Interviewer: The target is heme oxygenase from Mycobacteriaceae.

Target sequence: MRLDFGRLDAPGYLTVLNGLLVFHTAVAEFSRETIAQELGPNVALLCRELSLRADIGLMSQWSPAAADDGCPPQPGPVFADRLRGGRDERIGAAYVAAGSVLGGRIIAANLAASGGRVFPRSFFNADGLDVGRLWHDFKMALDDFGTSGADSARVIAGALAAYALFSDLLSRPDASSGAA

Starting minibinder: KSIKFTAKSLFLDFYKGKIKEFKDDDPEEYEKLLKLVEKITDFINDDDFDDDDLEDFLKDNNYFDDFLKLF

Predicted complex (target, then binder):
Amino acid sequence: MRLDFGRLDAPGYLTVLNGLLVFHTAVAEFSRETIAQELGPNVALLCRELSLRADIGLMSQWSPAAADDGCPPQPGPVFADRLRGGRDERIGAAYVAAGSVLGGRIIAANLAASGGRVFPRSFFNADGLDVGRLWHDFKMALDDFGTSGADSARVIAGALAAYALFSDLLSRPDASSGAA
Amino acid sequence: KSIKFTAKSLFLDFYKGKIKEFKDDDPEEYEKLLKLVEKITDFINDDDFDDDDLEDFLKDNNYFDDFLKLF
């Protein structure tokens, strides 16, 4: 098992939040404008970094032992090169980020059930989002986009790049990929 | 050239990619997770999908702990 959220201590949880912040900031910067233009203004699933920053800020208050020694590396050139391309690749990357919201709700439920530790989880809860409606609207818009002449190979390439980045940030600590 | 894709096919490819690492290391677990990915893909891409039902679906089918491995 890659991550056991029920067993994370405060520094471990903060490391996960910082990795997710890097990921979602990168995807939002890469894709947000294209999603608004091509898939409609109601796609709010990419506006996730504020809740991550709020949870990270609360970690210092809730768990003083988790002070800022868990800071992730700054986004580097390798990270910037992972998300490249035009409209179609930006749609694919956004799809990976949007879909992760569904898994986040399940992670929040697991954190609530684990006992003993109460971490700020507004990101995983998707606080303030009507996730079901947003996901439905995003799927409908993406289906229309996919049938209207989009280059599916480019969309898949963008999704695979975002997936690879997501996997690296969550499957291996930032220190292992950024320590060089 | 113009190959149709859907939200469903992208969702399926994403999660199949996440479990691929289990294929050689734990084939029994891989088969279990593959069935989970296929069922979740169908459930989440239903027109009537409600995200509040996802947790119940996972618990009713005893998939909750296995779903967390997808992350």

Designer: Structures and shifts in binding alike are computed predictions, unconfirmed by measurement.

Interviewer: The first step changes the binder's lysine 18 to arginine and glutamate 55 to tyrosine. In helix 1, Lys18 rests on target Tyr163; in helix 3, Glu55 meets Ile106.

Designer: The predicted effect is positive, making this the incumbent. Arg18 adds a hydrogen bond to Tyr163, while Tyr55 spreads across target Ile106, Ala109 and Asn110. A ring probably suits that largely nonpolar patch better than a carboxylate, though either change could be responsible.

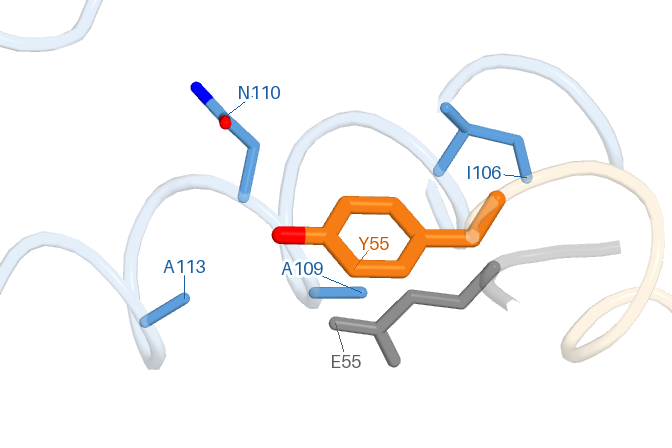
Glutamate 55 to tyrosine, old side chain gray and new orange, with target Ile106, Ala109, Asn110 and Ala113 in blue. Only one of the repeated predictions is pictured each time, with dashes for its possible hydrogen bonds; some don't hold up in repeat predictions, and the text doesn't count them.

Interviewer: Next come lysine 4 to proline and glycine 17 to isoleucine. Lys4, in a loop, grazes target Gly146; Gly17 has no steady partner.

Designer: Again the predicted effect is positive, and both are kept. Pro4 stays peripheral, but Ile17 reaches target Leu160, plausibly adding hydrophobic contact while steadying helix 1. Binder Ser2 also gains a hydrogen bond to the backbone of target Gly149.

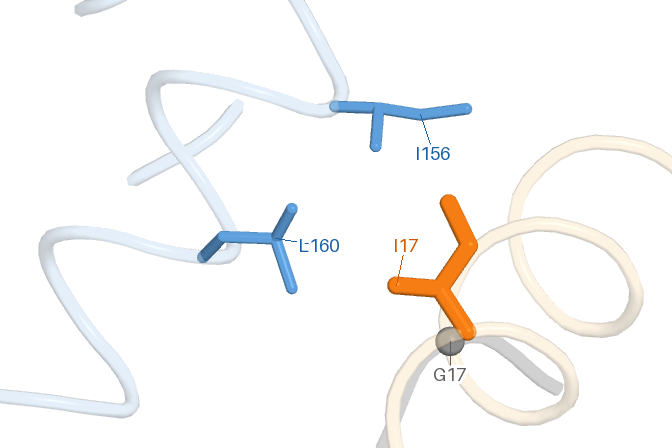
Glycine 17 to isoleucine, near target Ile156 and Leu160.

Interviewer: What about phenylalanine 11 to isoleucine and phenylalanine 71 to lysine? Phe11 touches target Tyr95, with a backbone hydrogen bond; terminal Phe71 contacts Leu3, Gly103, Ile107 and Phe166.

Designer: The predicted effect is strongly negative, so the incumbent stays. The complex cannot be placed reliably, leaving no contacts to interpret. A charge in Phe71's greasy site may be costly, as may losing Phe11's ring.

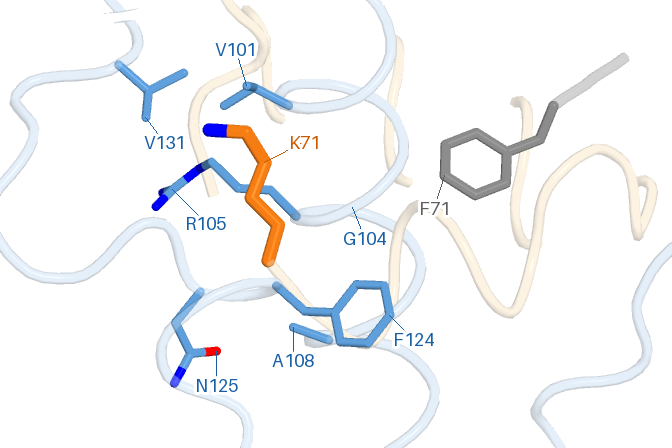
Phenylalanine 71 to lysine, overlaid on the earlier pose, with target residues including Val101, Gly104, Arg105 and Phe124.

Interviewer: And alanine 7 to isoleucine with leucine 10 to isoleucine, both in helix 1? Ala7 meets target Lys139, Leu142 and Asp143; Leu10 meets Tyr95, Val155 and Ile156.

Designer: The pair has a negative predicted effect and is dropped. Ile7 adds target Tyr95 and Trp135, but Ile10 loses Val155. Side chains that branch close to the backbone may fit poorly here.

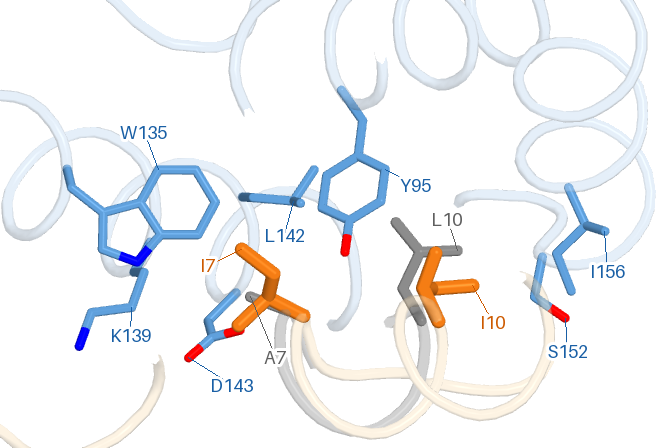
Alanine 7 and leucine 10 to isoleucine, amid target Tyr95, Trp135, Lys139, Leu142 and Ile156.

Interviewer: Now phenylalanine 5 to glutamine and aspartate 51 to glutamate. Loop residue Phe5 contacts target Phe145, Gly146, Ala150, Ser152 and Val155; Asp51, in helix 3, forms a salt bridge with Arg105.

Designer: Here the predicted effect is negative. Glu51 preserves the bridge, whereas Gln5 makes no lasting contact, and the backbone hydrogen bond to Gly146 goes. Losing the aromatic anchor is the likelier cause.

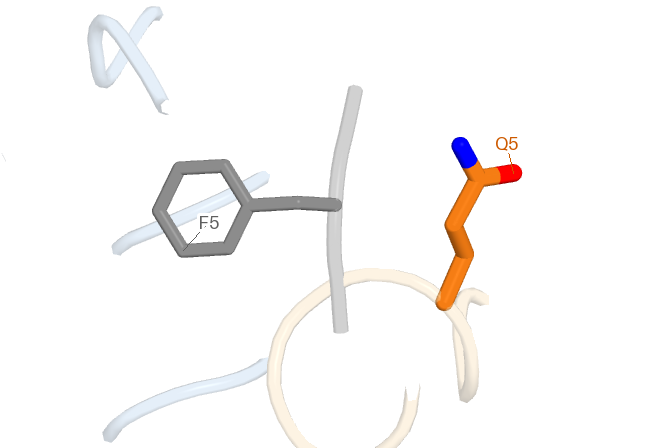
Phenylalanine 5 to glutamine, the old binder overlaid on the new pose, with no target residue near enough to draw.

Interviewer: How do isoleucine 17 to lysine and isoleucine 44 to leucine fare? Ile17 touches target Leu160. Ile44, in helix 2, touches Trp135 and hydrogen-bonds through its backbone to Trp135 and Lys139.

Designer: Their predicted effect is neutral, and the incumbent stands. Lys17 lies along target Ile156 and Leu160, its hydrocarbon stem perhaps replacing isoleucine. Leu44 gains Leu102 but loses the Lys139 bond.

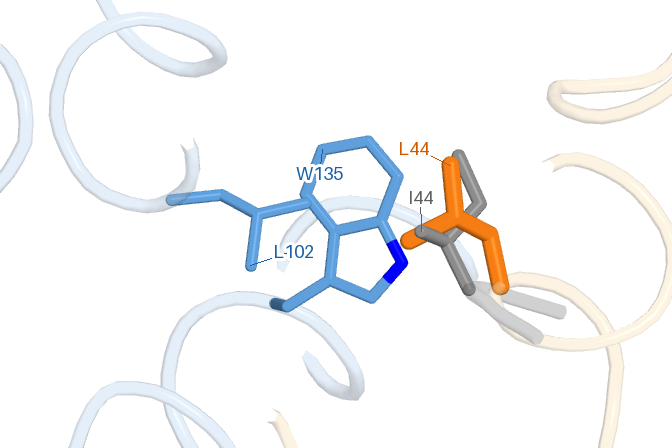
Isoleucine 44 to leucine, beside target Leu102 and Trp135.

Interviewer: Take leucine 10 to tryptophan and aspartate 46 to glutamine. Leu10 sits among target Tyr95, Val155 and Ile156; Asp46, in a loop, only brushes Lys139.

Designer: A large negative effect is predicted. Gln46 remains marginal, while Trp10 loses Ile156, and binder Ser2 and Phe5 lose hydrogen bonds to target Gly149 and Gly146. The bulky indole probably displaces the binder's N-terminal loop.

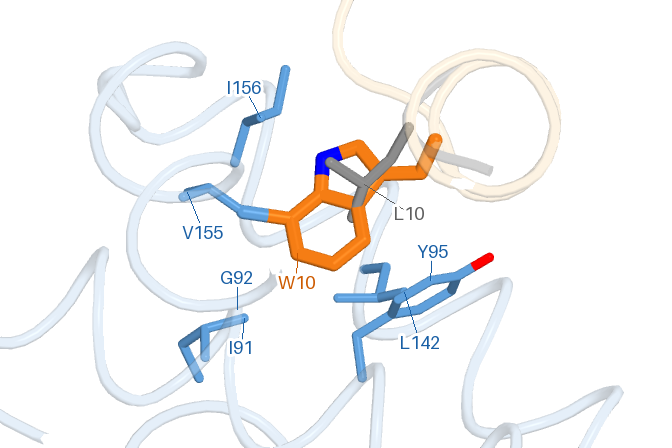
Leucine 10 to tryptophan, among target Tyr95, Leu142, Val155 and Ile156.

Interviewer: Then serine 2 to lysine and arginine 18 to aspartate? Ser2 hydrogen-bonds to the backbone of target Gly149 and Ala150, and Arg18 to Tyr163.

Designer: The predicted effect comes out negative. Lys2 merely skims Gly149, and Asp18 touches Tyr163 without bonding. Either loss could matter, and a new salt bridge from binder Asp52 to target Arg105 does not compensate.

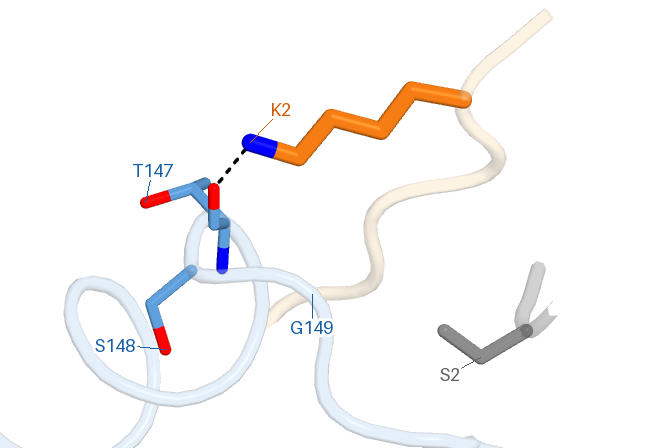
Serine 2 to lysine, the old binder overlaid on the new pose, near target Thr147, Ser148 and Gly149.

Interviewer: What of phenylalanine 14 to histidine and aspartate 51 to isoleucine? Phe14, in helix 1, covers target Val96, Ala159, Leu160 and Tyr163; Asp51 pairs with Arg105.

Designer: The predicted effect is about nil, so neither is kept. His14 holds Ala159 and Leu160, trading the others for target Tyr95. Ile51 contacts Leu102, Arg105 and Ile106, so hydrophobic packing may replace the salt bridge, although the two changes could also offset each other.

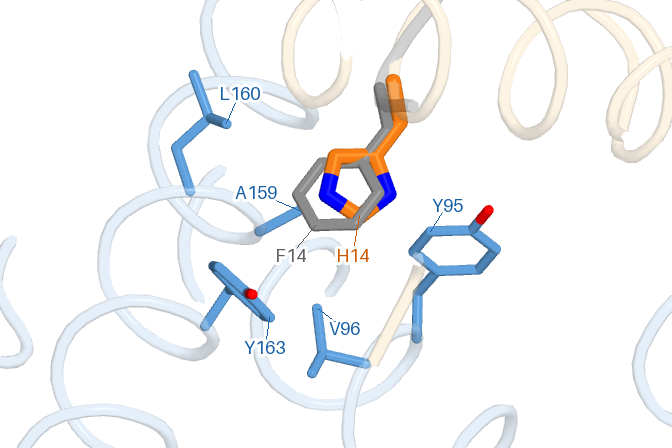
Phenylalanine 14 to histidine, with target Tyr95, Val96, Ala159, Leu160 and Tyr163.

Interviewer: Suppose we change phenylalanine 14 to tryptophan and arginine 18 to leucine. Both currently touch target Tyr163, Arg18 with a hydrogen bond.

Designer: That has a negative predicted effect. Trp14 keeps its partners and adds target Tyr95, but binder Leu10 loses Tyr95 and Ile17 loses Leu160, suggesting crowding. Leu18's side chain also cannot hydrogen-bond.

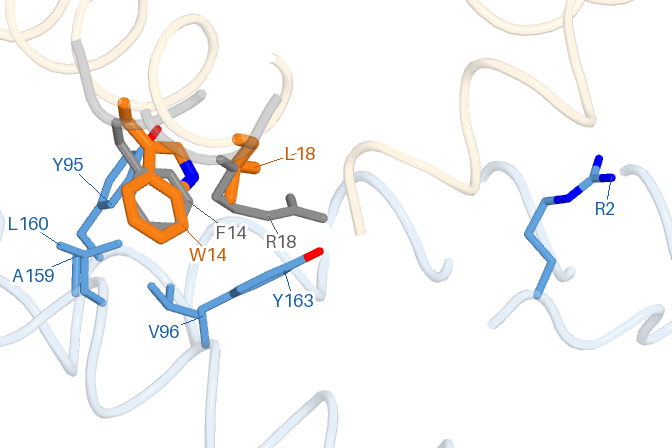
Phenylalanine 14 to tryptophan and arginine 18 to leucine, near target Tyr95, Val96, Leu160 and Tyr163.

Interviewer: And leucine 10 to phenylalanine with arginine 18 to glutamine? The originals hold the target's Tyr95, Val155 and Ile156 pocket and the Tyr163 bond, respectively.

Designer: The predicted effect is negative too. Phe10 additionally reaches target Ala159, yet binder Ser2 and Phe5 lose their bonds to Gly149 and Gly146, as with tryptophan. Gln18, though polar, misses the Tyr163 bond, perhaps lacking arginine's reach.

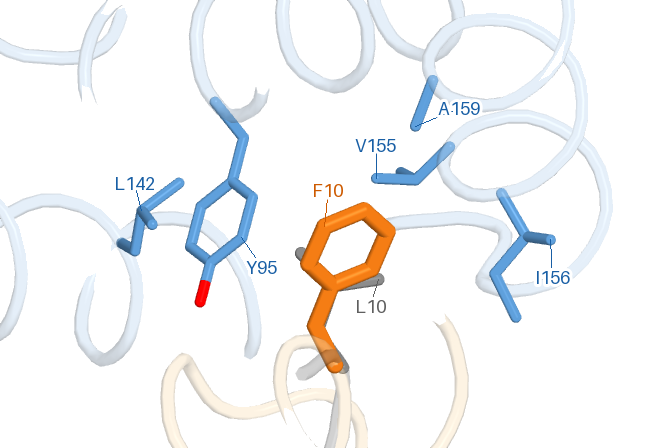
Leucine 10 to phenylalanine, among target Tyr95, Leu142, Val155, Ile156 and Ala159.

Interviewer: Next, asparagine 45 to methionine and phenylalanine 71 to methionine. Asn45, in helix 2, hardly reaches target Lys139; Phe71 meets Leu3, Gly103, Ile107 and Phe166.

Designer: With a positive predicted effect, this becomes the incumbent. Met45 settles against Lys139, probably along its hydrocarbon stem. Met71 keeps only Gly103 but gains a backbone hydrogen bond to target Tyr163, and binder Ala7 gains one to Tyr95. Unlike lysine, methionine keeps side chain 71 nonpolar, which may matter, though neither change is tested alone.

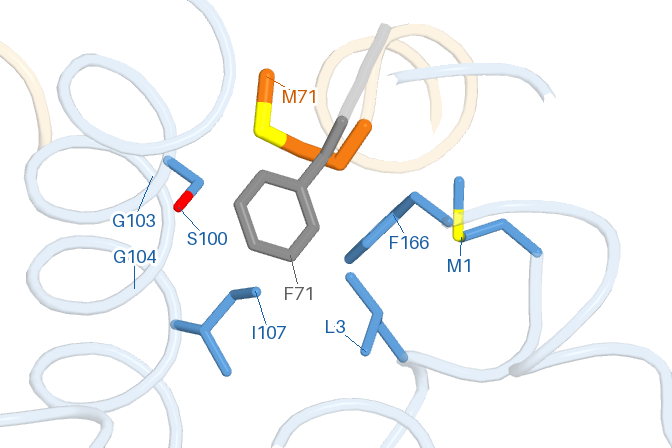
Phenylalanine 71 to methionine, near target Leu3, Gly103, Ile107 and Phe166.

Interviewer: How about aspartate 13 to glutamate and leucine 68 to phenylalanine? Asp13 grazes target Ile156; Leu68, in helix 4, skims Leu3, Asp4 and Ile107.

Designer: The predicted effect is neutral, leaving the incumbent in place. Glu13 now rests on Ile156, while Phe68 stays loosely engaged. Both apparently sit at the rim, where extra size buys little.

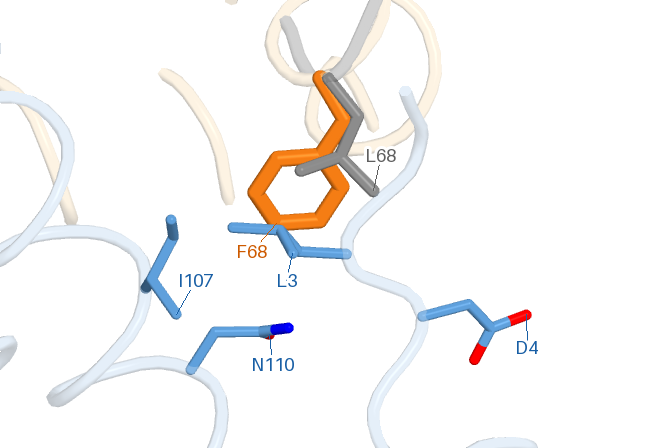
Leucine 68 to phenylalanine, near target Leu3, Asp4, Ile107 and Asn110.

Interviewer: Consider serine 2 to asparagine and phenylalanine 64 to isoleucine. Ser2 bonds to the backbone of target Ala150; Phe64, in helix 4, lies against Ile106 and Asn110.

Designer: No real effect is predicted, and neither carries forward. Asn2 bonds to target Gly149 instead and touches Ala150 and Asp151, while Ile64 makes only faint contact. Gain and loss may cancel.

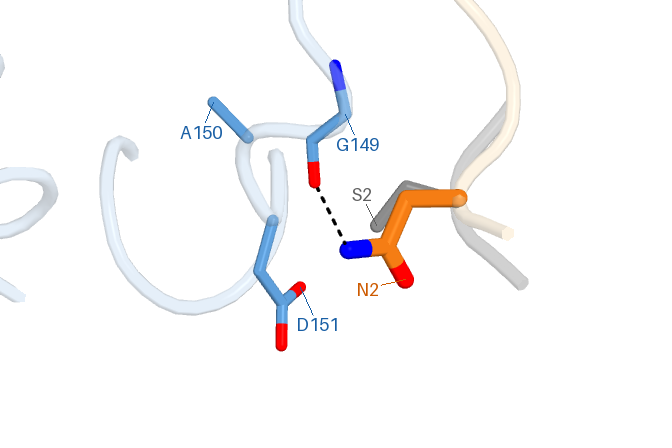
Serine 2 to asparagine, beside target Gly149, Ala150 and Asp151.

Interviewer: What follows from phenylalanine 14 to leucine and tyrosine 55 to methionine? Phe14 spans target Val96, Ala159, Leu160 and Tyr163; Tyr55 spans Ile106, Ala109 and Asn110.

Designer: The predicted effect is negative. Leu14 loses Val96 and Tyr163, and Met55 loses Asn110. Flat rings may cover these surfaces better. Histidine gave up the same contacts at 14 in a neutral step, so those losses alone may not explain it.

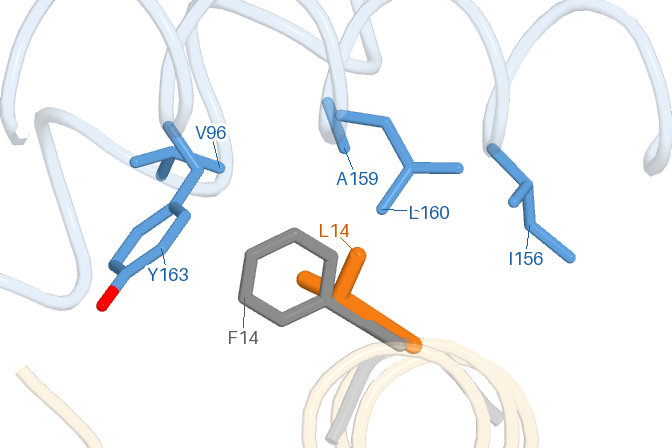
Phenylalanine 14 to leucine, with target Val96, Ile156, Ala159, Leu160 and Tyr163.

Interviewer: Now leucine 10 to aspartate and aspartate 51 to serine. Leu10 nestles among target Tyr95, Leu142, Val155 and Ile156; Asp51 bridges to Arg105.

Designer: The predicted effect is sharply negative. Asp10 retains only Tyr95, and Ser51 loses the bridge with little packing in return. Placing a carboxylate in a hydrophobic pocket is probably the greater cost.

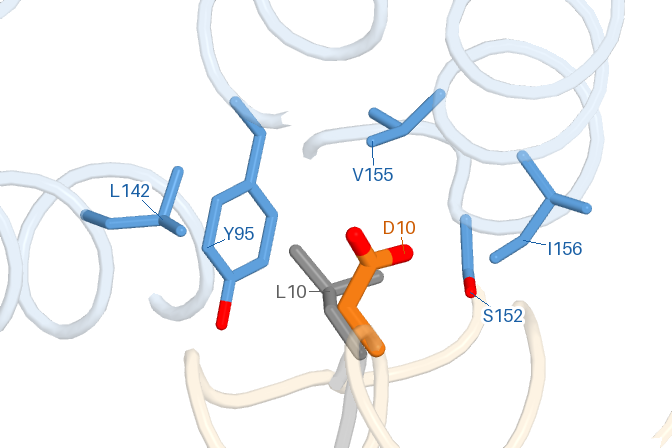
Leucine 10 to aspartate, among target Tyr95, Leu142, Ser152, Val155 and Ile156.

Interviewer: And phenylalanine 5 to glycine with leucine 10 to valine? Phe5 contacts target Phe145, Gly146, Ala150 and Ser152, while Leu10 fills that same hydrophobic pocket.

Designer: Together they have a large negative predicted effect. Gly5 only brushes target Asp143, and Val10 no longer reaches Leu142. Shrinking both neighbors probably leaves this end of the interface underfilled.

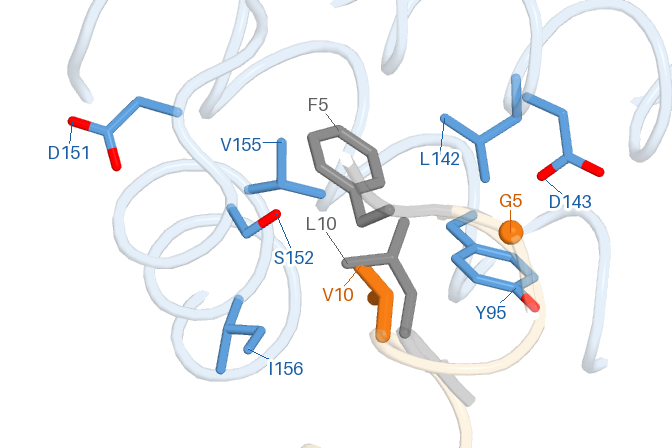
Phenylalanine 5 to glycine and leucine 10 to valine, near target Tyr95, Leu142, Asp143, Val155 and Ile156.

Interviewer: Which design is best overall?

Designer: The incumbent from step 12, carrying Pro4, Ile17, Arg18, Met45, Tyr55 and Met71. Its predicted effect relative to the start is strongly positive, with a confidently modelled interface.

Final sequence: KSIPFTAKSLFLDFYKIRIKEFKDDDPEEYEKLLKLVEKITDFIMDDDFDDDDLYDFLKDNNYFDDFLKLM

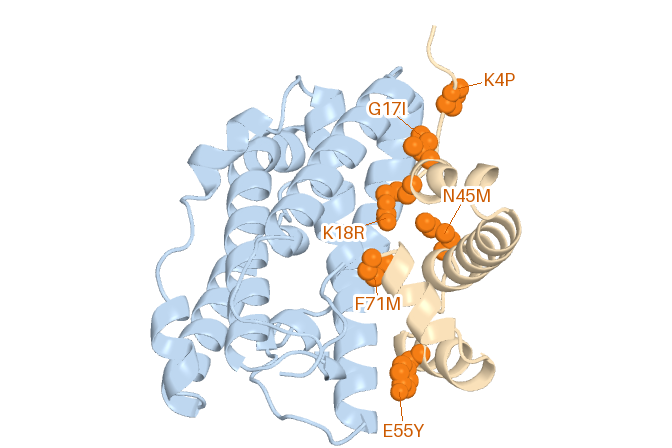
The final complex, target pale blue and binder pale orange, with side chains differing from the start as orange spheres.

Interviewer: What does this target want from a binder?

Designer: The predictions favor a closely fitted, mostly hydrophobic face, remembering that every change came paired. Binder position 5 suits phenylalanine, against target Phe145 and Gly146. Position 10 suits leucine, among target Tyr95, Leu142, Val155 and Ile156; every replacement came in a losing step. Position 14 favors a moderately sized ring, 17 a side chain reaching target Leu160, and 18 arginine, bonding to Tyr163.

Elsewhere, they favor a branched hydrophobic residue at 44 against target Trp135, methionine at 45 and 71, and tyrosine at 55 over target Ile106. Position 2 accepts small hydrogen-bonding side chains, and 51 apparently either a salt bridge to target Arg105 or hydrophobic packing. They disfavor stripping the ring from 5, resizing or charging 10, replacing Arg18 and, less certainly, placing lysine at 71.